Antibody contacts on a nuclear transport factor 2 family protein

The antibody Fv covered a surface of loops, helix and strand on a nuclear transport factor 2 family protein from Acidimicrobiales, where hydrophobic side chains lay among acidic ones. All structures, and the direction of every change in binding, came from computation and were not checked experimentally.

Target: MEAGDREAWLGIFAEDAVVQDPVGPSMFDEVGDGHRGPEARAAFWDTVIAPNPVQMRIHASYAGGDEVANVITIVNRFPDGSQALVPGIAIYCVDAAGKVRSLRAFWELDQMVFEPAPT

Starting Fv: VH: EVQLVQSGAEVKKPGESLKISCKGSGYNFTRSLIGWVRQMPGKGLEWMGIIFIRFLYARYSPSFQGQVTISADKSISTAYLQWSSLKASDTAMYYCARVGDRLLDFDLWGRGTLVTVSS VL: QSVLTQPPSVSGAPGQRVTISCTGSSSNNGLRNAAHWYQQLPGTAPKLLIYGGSKRASGVPDRFSGSKSGTSASLAITGLQAEDEADYYCQSNGGYDFLTLVFGTGTKVTVL

Predicted complex (target, then binder):
Amino acid sequence: MEAGDREAWLGIFAEDAVVQDPVGPSMFDEVGDGHRGPEARAAFWDTVIAPNPVQMRIHASYAGGDEVANVITIVNRFPDGSQALVPGIAIYCVDAAGKVRSLRAFWELDQMVFEPAPT
Amino acid sequence: EVQLVQSGAEVKKPGESLKISCKGSGYNFTRSLIGWVRQMPGKGLEWMGIIFIRFLYARYSPSFQGQVTISADKSISTAYLQWSSLKASDTAMYYCARVGDRLLDFDLWGRGTLVTVSS
Amino acid sequence: QSVLTQPPSVSGAPGQRVTISCTGSSSNNGLRNAAHWYQQLPGTAPKLLIYGGSKRASGVPDRFSGSKSGTSASLAITGLQAEDEADYYCQSNGGYDFLTLVFGTGTKVTVL
């Protein structure tokens, strides 16, 4: 993961923005309060995103007011070339300046589909 | 009653194959994750691997990759751990346990299957 | 090597408080992910005691409590009783990938 990717991702958020990925108590967020503020979001990037490189495939986008709901697949590529695909929904709420105020991702680990490495 | 029932103790010789079982009842087994845990005599707990029952996909600890096979039969709510060729060093207690999909905690344990491998 | 470090043993008299530490390293994501605790009574299977850092499993007495700070988690037992004599393990996820589960080295609690 490159430093440019970290700076770009952190830069889309308003100062008081919250990230919930997934929403609710989880292996990444014991209490489920979300990652609020720039320090918590940087910690989430450094401890969750960077060590587990992900690609997000967007299948559809739906806008409503200041929110956008994306139908997604979260793709985790493992070191052996296999990958896990997790279907989900990511909801972004933006402010008037176009900064993200909240990101709420909904996915369930038991819906993960595994694909072997390409031959 | 919600429980995991493991197959009985096994006494084997080196080189023999073995398949031990873990049957779940009283809950939706198909939507669960089952982990296998080894405890060698007088030693601590070691995670061996996990199976996503819904997709019949197993992931292994690096220490156990290639050493055992984890599988399941959804039609009878049963997970399996098997060896193609046992070694004396496989002598241990083997637990199956349900793994929560949110926090990855082991929230329900079988009573264990003692496997003894000696000539 | 991906293990969580625990003291090999702790002891206390009945009624006392004992604590058990669980420390992560870079090889297991520094215990940044959720931490859980298990009790294993002699000759029995482990039982979930504390999950999500501090939540007690069903039927666990409130004299058992968990906390987590930085790269370390702690299990506390207050009002120590003879029945608490057991092995205790912490557990989390992390290391090779987020689906890699890891146990602590285990701590034997002795009631004097």

HC and LC mark the antibody's heavy and light chains, each numbered sequentially. Residues without either label belong to the target.

Design 1. The starting Fv received serine in place of LC Asn33, arginine in place of LC Phe98 and isoleucine in place of LC Leu99. The asparagine had grazed Met27, Phe28 and Glu30; the CDR-L3 pair had covered Met27, Phe28, Asn52, Phe78, Leu109 and Phe114. Predicted affinity was far lower. No reliable pose emerged, though a charge may have suited this largely hydrophobic patch poorly.

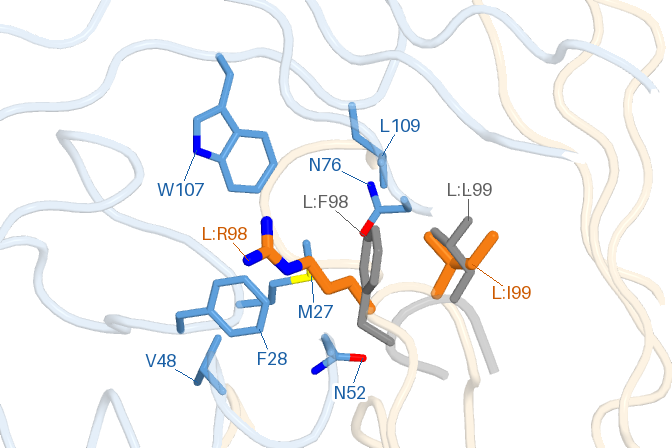
Arginine in place of LC Phe98 and isoleucine in place of LC Leu99 (old gray, new orange), with the target's Met27, Phe28 and Leu109 (blue). In every panel, a dashed line is a polar contact in that particular model; some don't hold up in repeat predictions, and the text doesn't count them.

Design 2. This carried tyrosine in place of HC Phe55, glutamine in place of HC Arg59 and phenylalanine in place of LC Asn33. In CDR-H2, HC Phe55 had touched Gln111 through Val113, and HC Arg59 had met Phe78 and Phe114. It scored below the start. LC Phe33 reached Phe28, Thr47 and Val48, but the glutamine found no lasting partner, perhaps offsetting that gain.

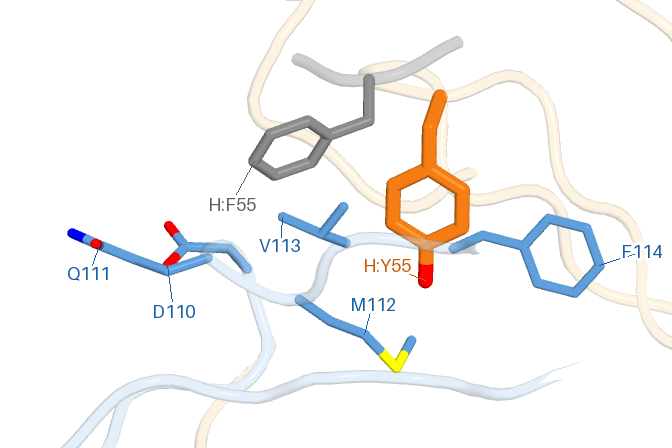
Tyrosine in place of HC Phe55, beside Met112, Val113 and Phe114.

Design 3. Next came phenylalanine in place of HC Arg102, arginine in place of LC Ala34 and tryptophan in place of LC Asp97. HC Arg102, in CDR-H3, had hydrogen-bonded to the backbone of Val23, Gly24 and Pro25; the alanine had touched Met27 and Glu30, and the aspartate Phe78. The calculation strongly disfavored the combination. Without a trustworthy pose, the cause remained unclear.

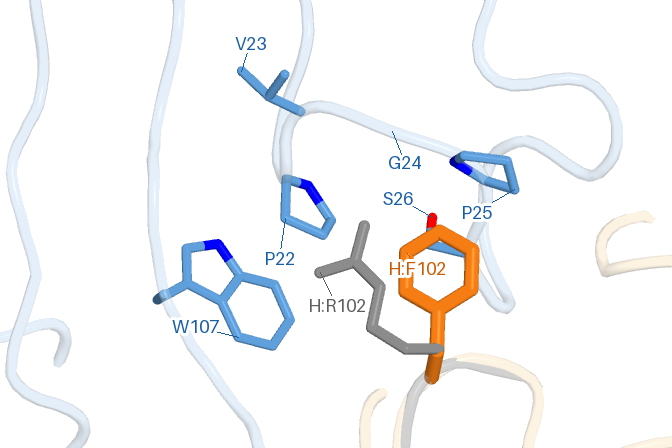
Phenylalanine in place of HC Arg102, overlaid on the earlier pose near Val23, Gly24 and Pro25.

Design 4. The sole replacement was aspartate in place of HC Arg102, that same backbone partner. It scored below the start. The main-chain hydrogen bond to Met27 survived, but those to Val23 through Pro25 vanished, probably because aspartate is short and cannot donate to carbonyl oxygens.

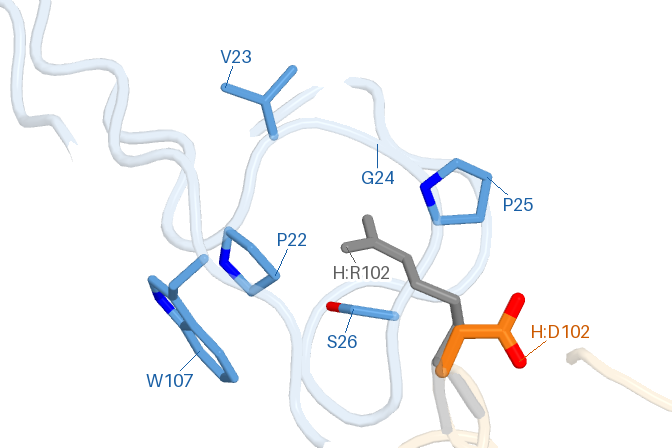
Aspartate in place of HC Arg102, beside Val23, Gly24 and Pro25.

Design 5. CDR-L3 took methionine in place of LC Asn93, which had brushed Met27, plus lysine in place of LC Phe98 and tryptophan in place of LC Leu99, both neighbors of Leu109. Predicted affinity was lower. The methionine met Met27 and Phe28, and the tryptophan reached Met112. The lysine hydrogen-bonded to Asn76 but left Met27, Asn52 and Leu109, plausibly a poor exchange.

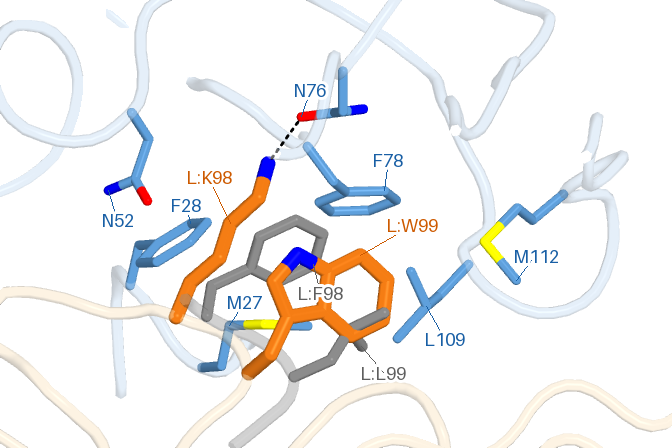
Lysine in place of LC Phe98 and tryptophan in place of LC Leu99, near Phe28, Asn76 and Phe78.

Design 6. This combined phenylalanine in place of HC Leu103, proline in place of LC Gly52 and methionine in place of LC Phe98. The leucine had rested on Ser26, and the glycine had skimmed Glu30. The calculation disfavored it, leaving the start as the current lead. HC Phe103 added Pro25, but LC Met98 lost Met27 and Leu109, and LC Lys68 lost its salt bridge to Glu30; either loss could have mattered.

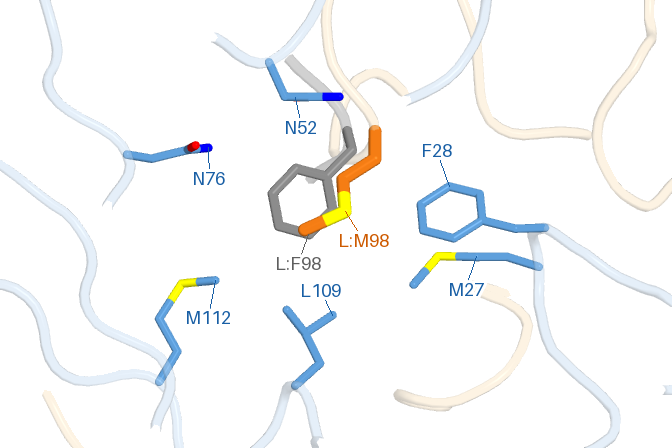
Methionine in place of LC Phe98, near Met27, Phe28 and Leu109.

Design 7. The replacements were isoleucine in place of HC Phe55, phenylalanine in place of HC Tyr57 and phenylalanine in place of HC Leu103. The originals had touched Gln111 through Val113, Phe114 and Ser26, respectively. This scored above the start and became the current lead. HC Ile55 kept Met112 and Val113, HC Phe57 added Phe78 and Met112, and HC Phe103 added Pro25. Nearby, HC Arg54 bonded to the Gln111 backbone. Broader hydrophobic coverage probably helped, though no replacement was isolated.

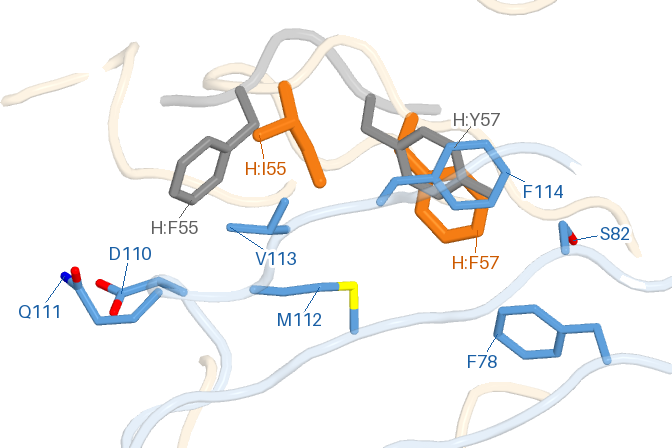
Isoleucine in place of HC Phe55 and phenylalanine in place of HC Tyr57, near Phe78, Met112 and Phe114.

Design 8. The current lead received phenylalanine in place of HC Leu33, asparagine in place of HC Asp101 and tyrosine in place of LC Phe98. The leucine had hardly reached Leu109 and Asp110, the aspartate had faced like-charged Asp110, and LC Phe98 had touched Phe28, Asn52 and Leu109. Predicted affinity was higher, and all three were kept. HC Phe33 settled against Leu109 and Asp110, HC Asn101 hydrogen-bonded to their backbone, and LC Tyr98 bonded to Asn76 while retaining the ring's packing. Relieved repulsion and the added contacts may each have contributed.

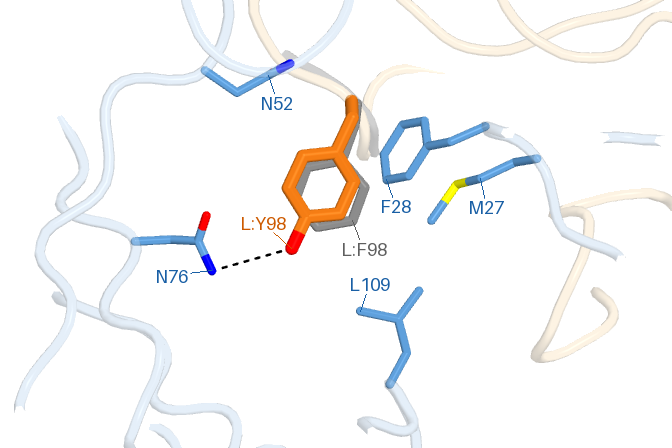
Tyrosine in place of LC Phe98, near Phe28, Asn52 and Asn76.

Design 9. CDR-L1 took tyrosine in place of LC Asn33, which by then lay against Phe28. The calculation favored this single replacement, making it the current lead. The tyrosine covered Phe28, Thr47 and Val48 and hydrogen-bonded to Asn52 and the Thr47 backbone. A ring with a polar tip apparently suited this mixed surface.

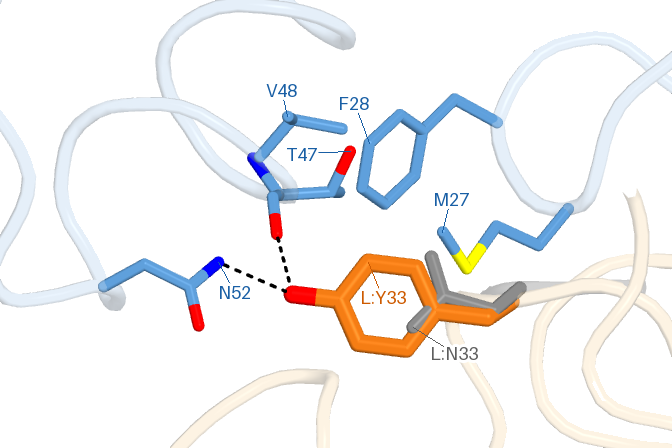
Tyrosine in place of LC Asn33, near Phe28, Thr47, Val48 and Asn52.

Design 10. This had leucine in place of HC Arg31, leucine in place of LC Tyr33 and phenylalanine in place of LC Tyr96. The arginine had formed a salt bridge with Asp110; LC Tyr96 had touched Pro53 and Pro79 and bonded to the Arg77 backbone. It scored below the current lead. LC Leu33 retained only Phe28, and the other two scarcely reached the target, suggesting a cost in both packing and polar bonds.

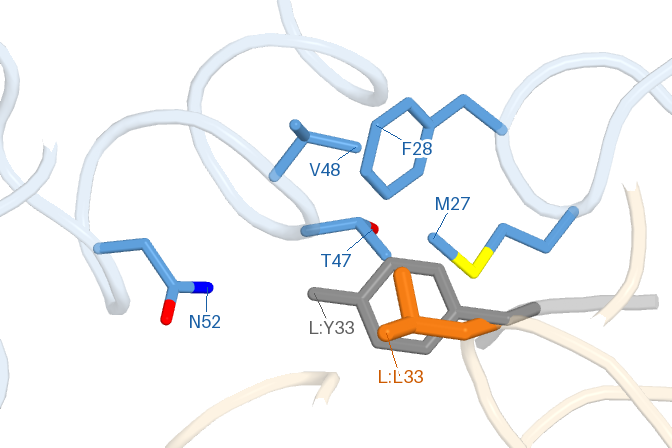
Leucine in place of LC Tyr33, near Phe28, Thr47 and Asn52.

Design 11. Here stood aspartate in place of LC Arg32, histidine in place of LC Ala34 and phenylalanine in place of LC Leu99. The arginine had engaged Asp46, Thr47 and Pro51, the alanine Met27 and Glu30, and the leucine Phe78 and Leu109. Predicted affinity was much lower. The histidine bonded to the Ser26 and Met27 backbone and the phenylalanine added Met112, but the aspartate nearly lost contact and LC Tyr33 lost its hydrogen bonds. CDR-L1 had probably been unsettled.

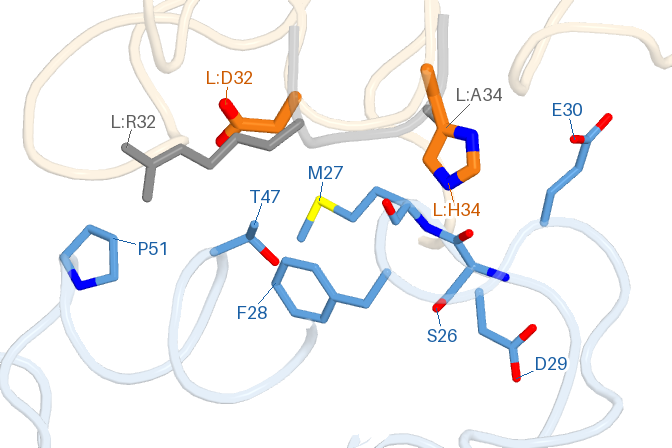
Histidine in place of LC Ala34 and aspartate in place of LC Arg32, near Met27, Glu30 and Thr47.

Design 12. This used methionine in place of LC Tyr33, phenylalanine in place of LC Ala34 and asparagine in place of LC Gly52, by Glu30. The alanine's backbone had paired with that of Met27. The design was heavily disfavored by the calculation. The asparagine engaged Ser26 and Glu30, but the backbone pairing and the tyrosine's hydrogen bonds disappeared. Bulk at LC position 34 may have prevented a close approach.

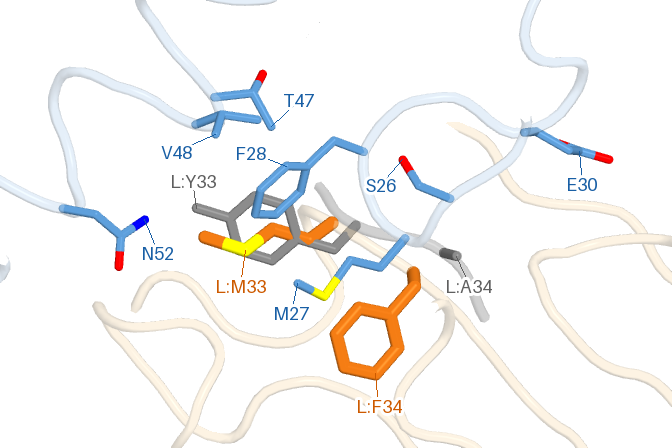
Methionine in place of LC Tyr33 and phenylalanine in place of LC Ala34, near Met27 and Phe28.

Design 13. The only replacement was tryptophan in place of HC Arg102, still bonded to Val23 through Pro25. It scored far below the current lead. The ring lay against Pro22, Ser26 and Glu108, but packing seemingly could not make up for arginine's hydrogen bonds.

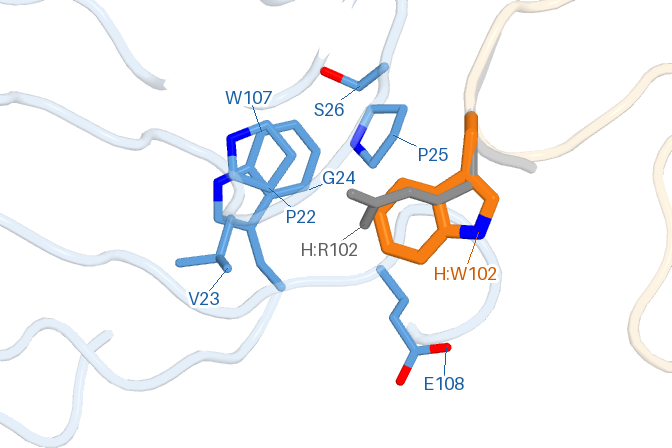
Tryptophan in place of HC Arg102, near Pro22, Ser26 and Glu108.

Design 14. This introduced glutamine in place of HC Arg54, lysine in place of HC Arg102 and asparagine in place of HC Phe103. HC Arg54 had bonded to the backbone of Asp110 through Met112, and the phenylalanine had covered Pro25 and Ser26. Predicted affinity was far lower. The glutamine made no stable contact, and the others bonded only to the Met27 backbone, suggesting that lysine's charge could not substitute for arginine's branched array of donors.

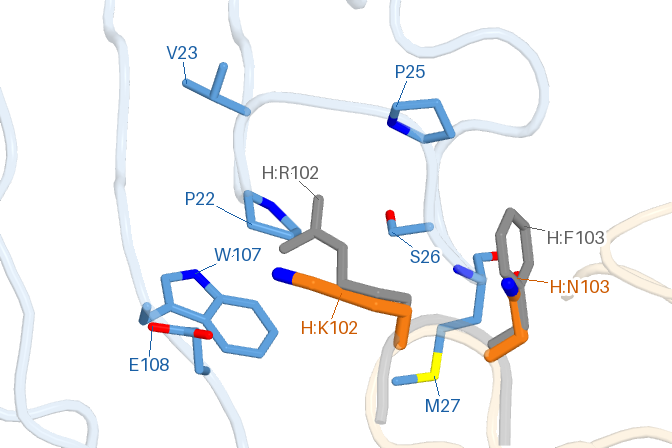
Lysine in place of HC Arg102 and asparagine in place of HC Phe103, near Pro25, Ser26 and Met27.

Design 15. CDR-L2 received arginine in place of LC Lys55, which had hydrogen-bonded to the Glu30 backbone. It scored about level with the current lead and was not kept. Arginine preserved that bond and added contact with Pro25, apparently to little effect.

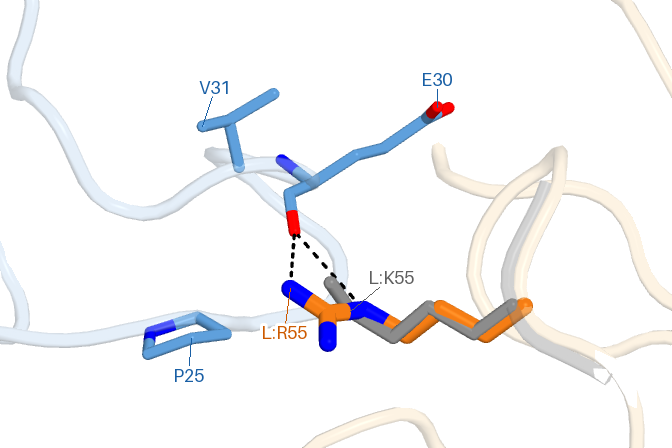
Arginine in place of LC Lys55, near Pro25, Glu30 and Val31.

Design 9, which included the replacements from designs 7 and 8, was the best overall. It scored far above the start, with a confidently modelled interface.

Final Fv: VH: EVQLVQSGAEVKKPGESLKISCKGSGYNFTRSFIGWVRQMPGKGLEWMGIIFIRILFARYSPSFQGQVTISADKSISTAYLQWSSLKASDTAMYYCARVGNRFLDFDLWGRGTLVTVSS VL: QSVLTQPPSVSGAPGQRVTISCTGSSSNNGLRYAAHWYQQLPGTAPKLLIYGGSKRASGVPDRFSGSKSGTSASLAITGLQAEDEADYYCQSNGGYDYLTLVFGTGTKVTVL

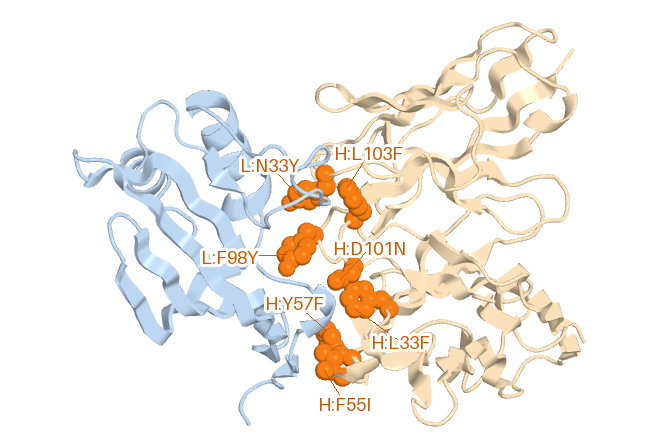
The final complex, target pale blue and antibody pale orange, with side chains that differ from the start as orange spheres.

The predictions favored hydrogen bonds to exposed target backbone, surrounded by hydrophobic packing. Single replacements gave the clearest evidence: HC Arg102 for the Val23 to Pro25 loop, and LC Tyr33 for Phe28, Thr47, Val48 and Asn52. Grouped replacements supported LC Tyr98 among Phe28, Asn76 and Leu109; hydrophobic HC Ile55 and HC Phe57 across Phe78 and Met112 through Phe114; and HC Phe103 over Pro25. Around Asp110, the favored design offered neutral HC Asn101, aromatic HC Phe33, and basic HC Arg31 and HC Arg54. The calculation argued against replacing HC Arg102 and, less certainly, against an acid facing Asp110, bulk in place of LC Ala34, or loss of the rings at LC positions 33 and 98.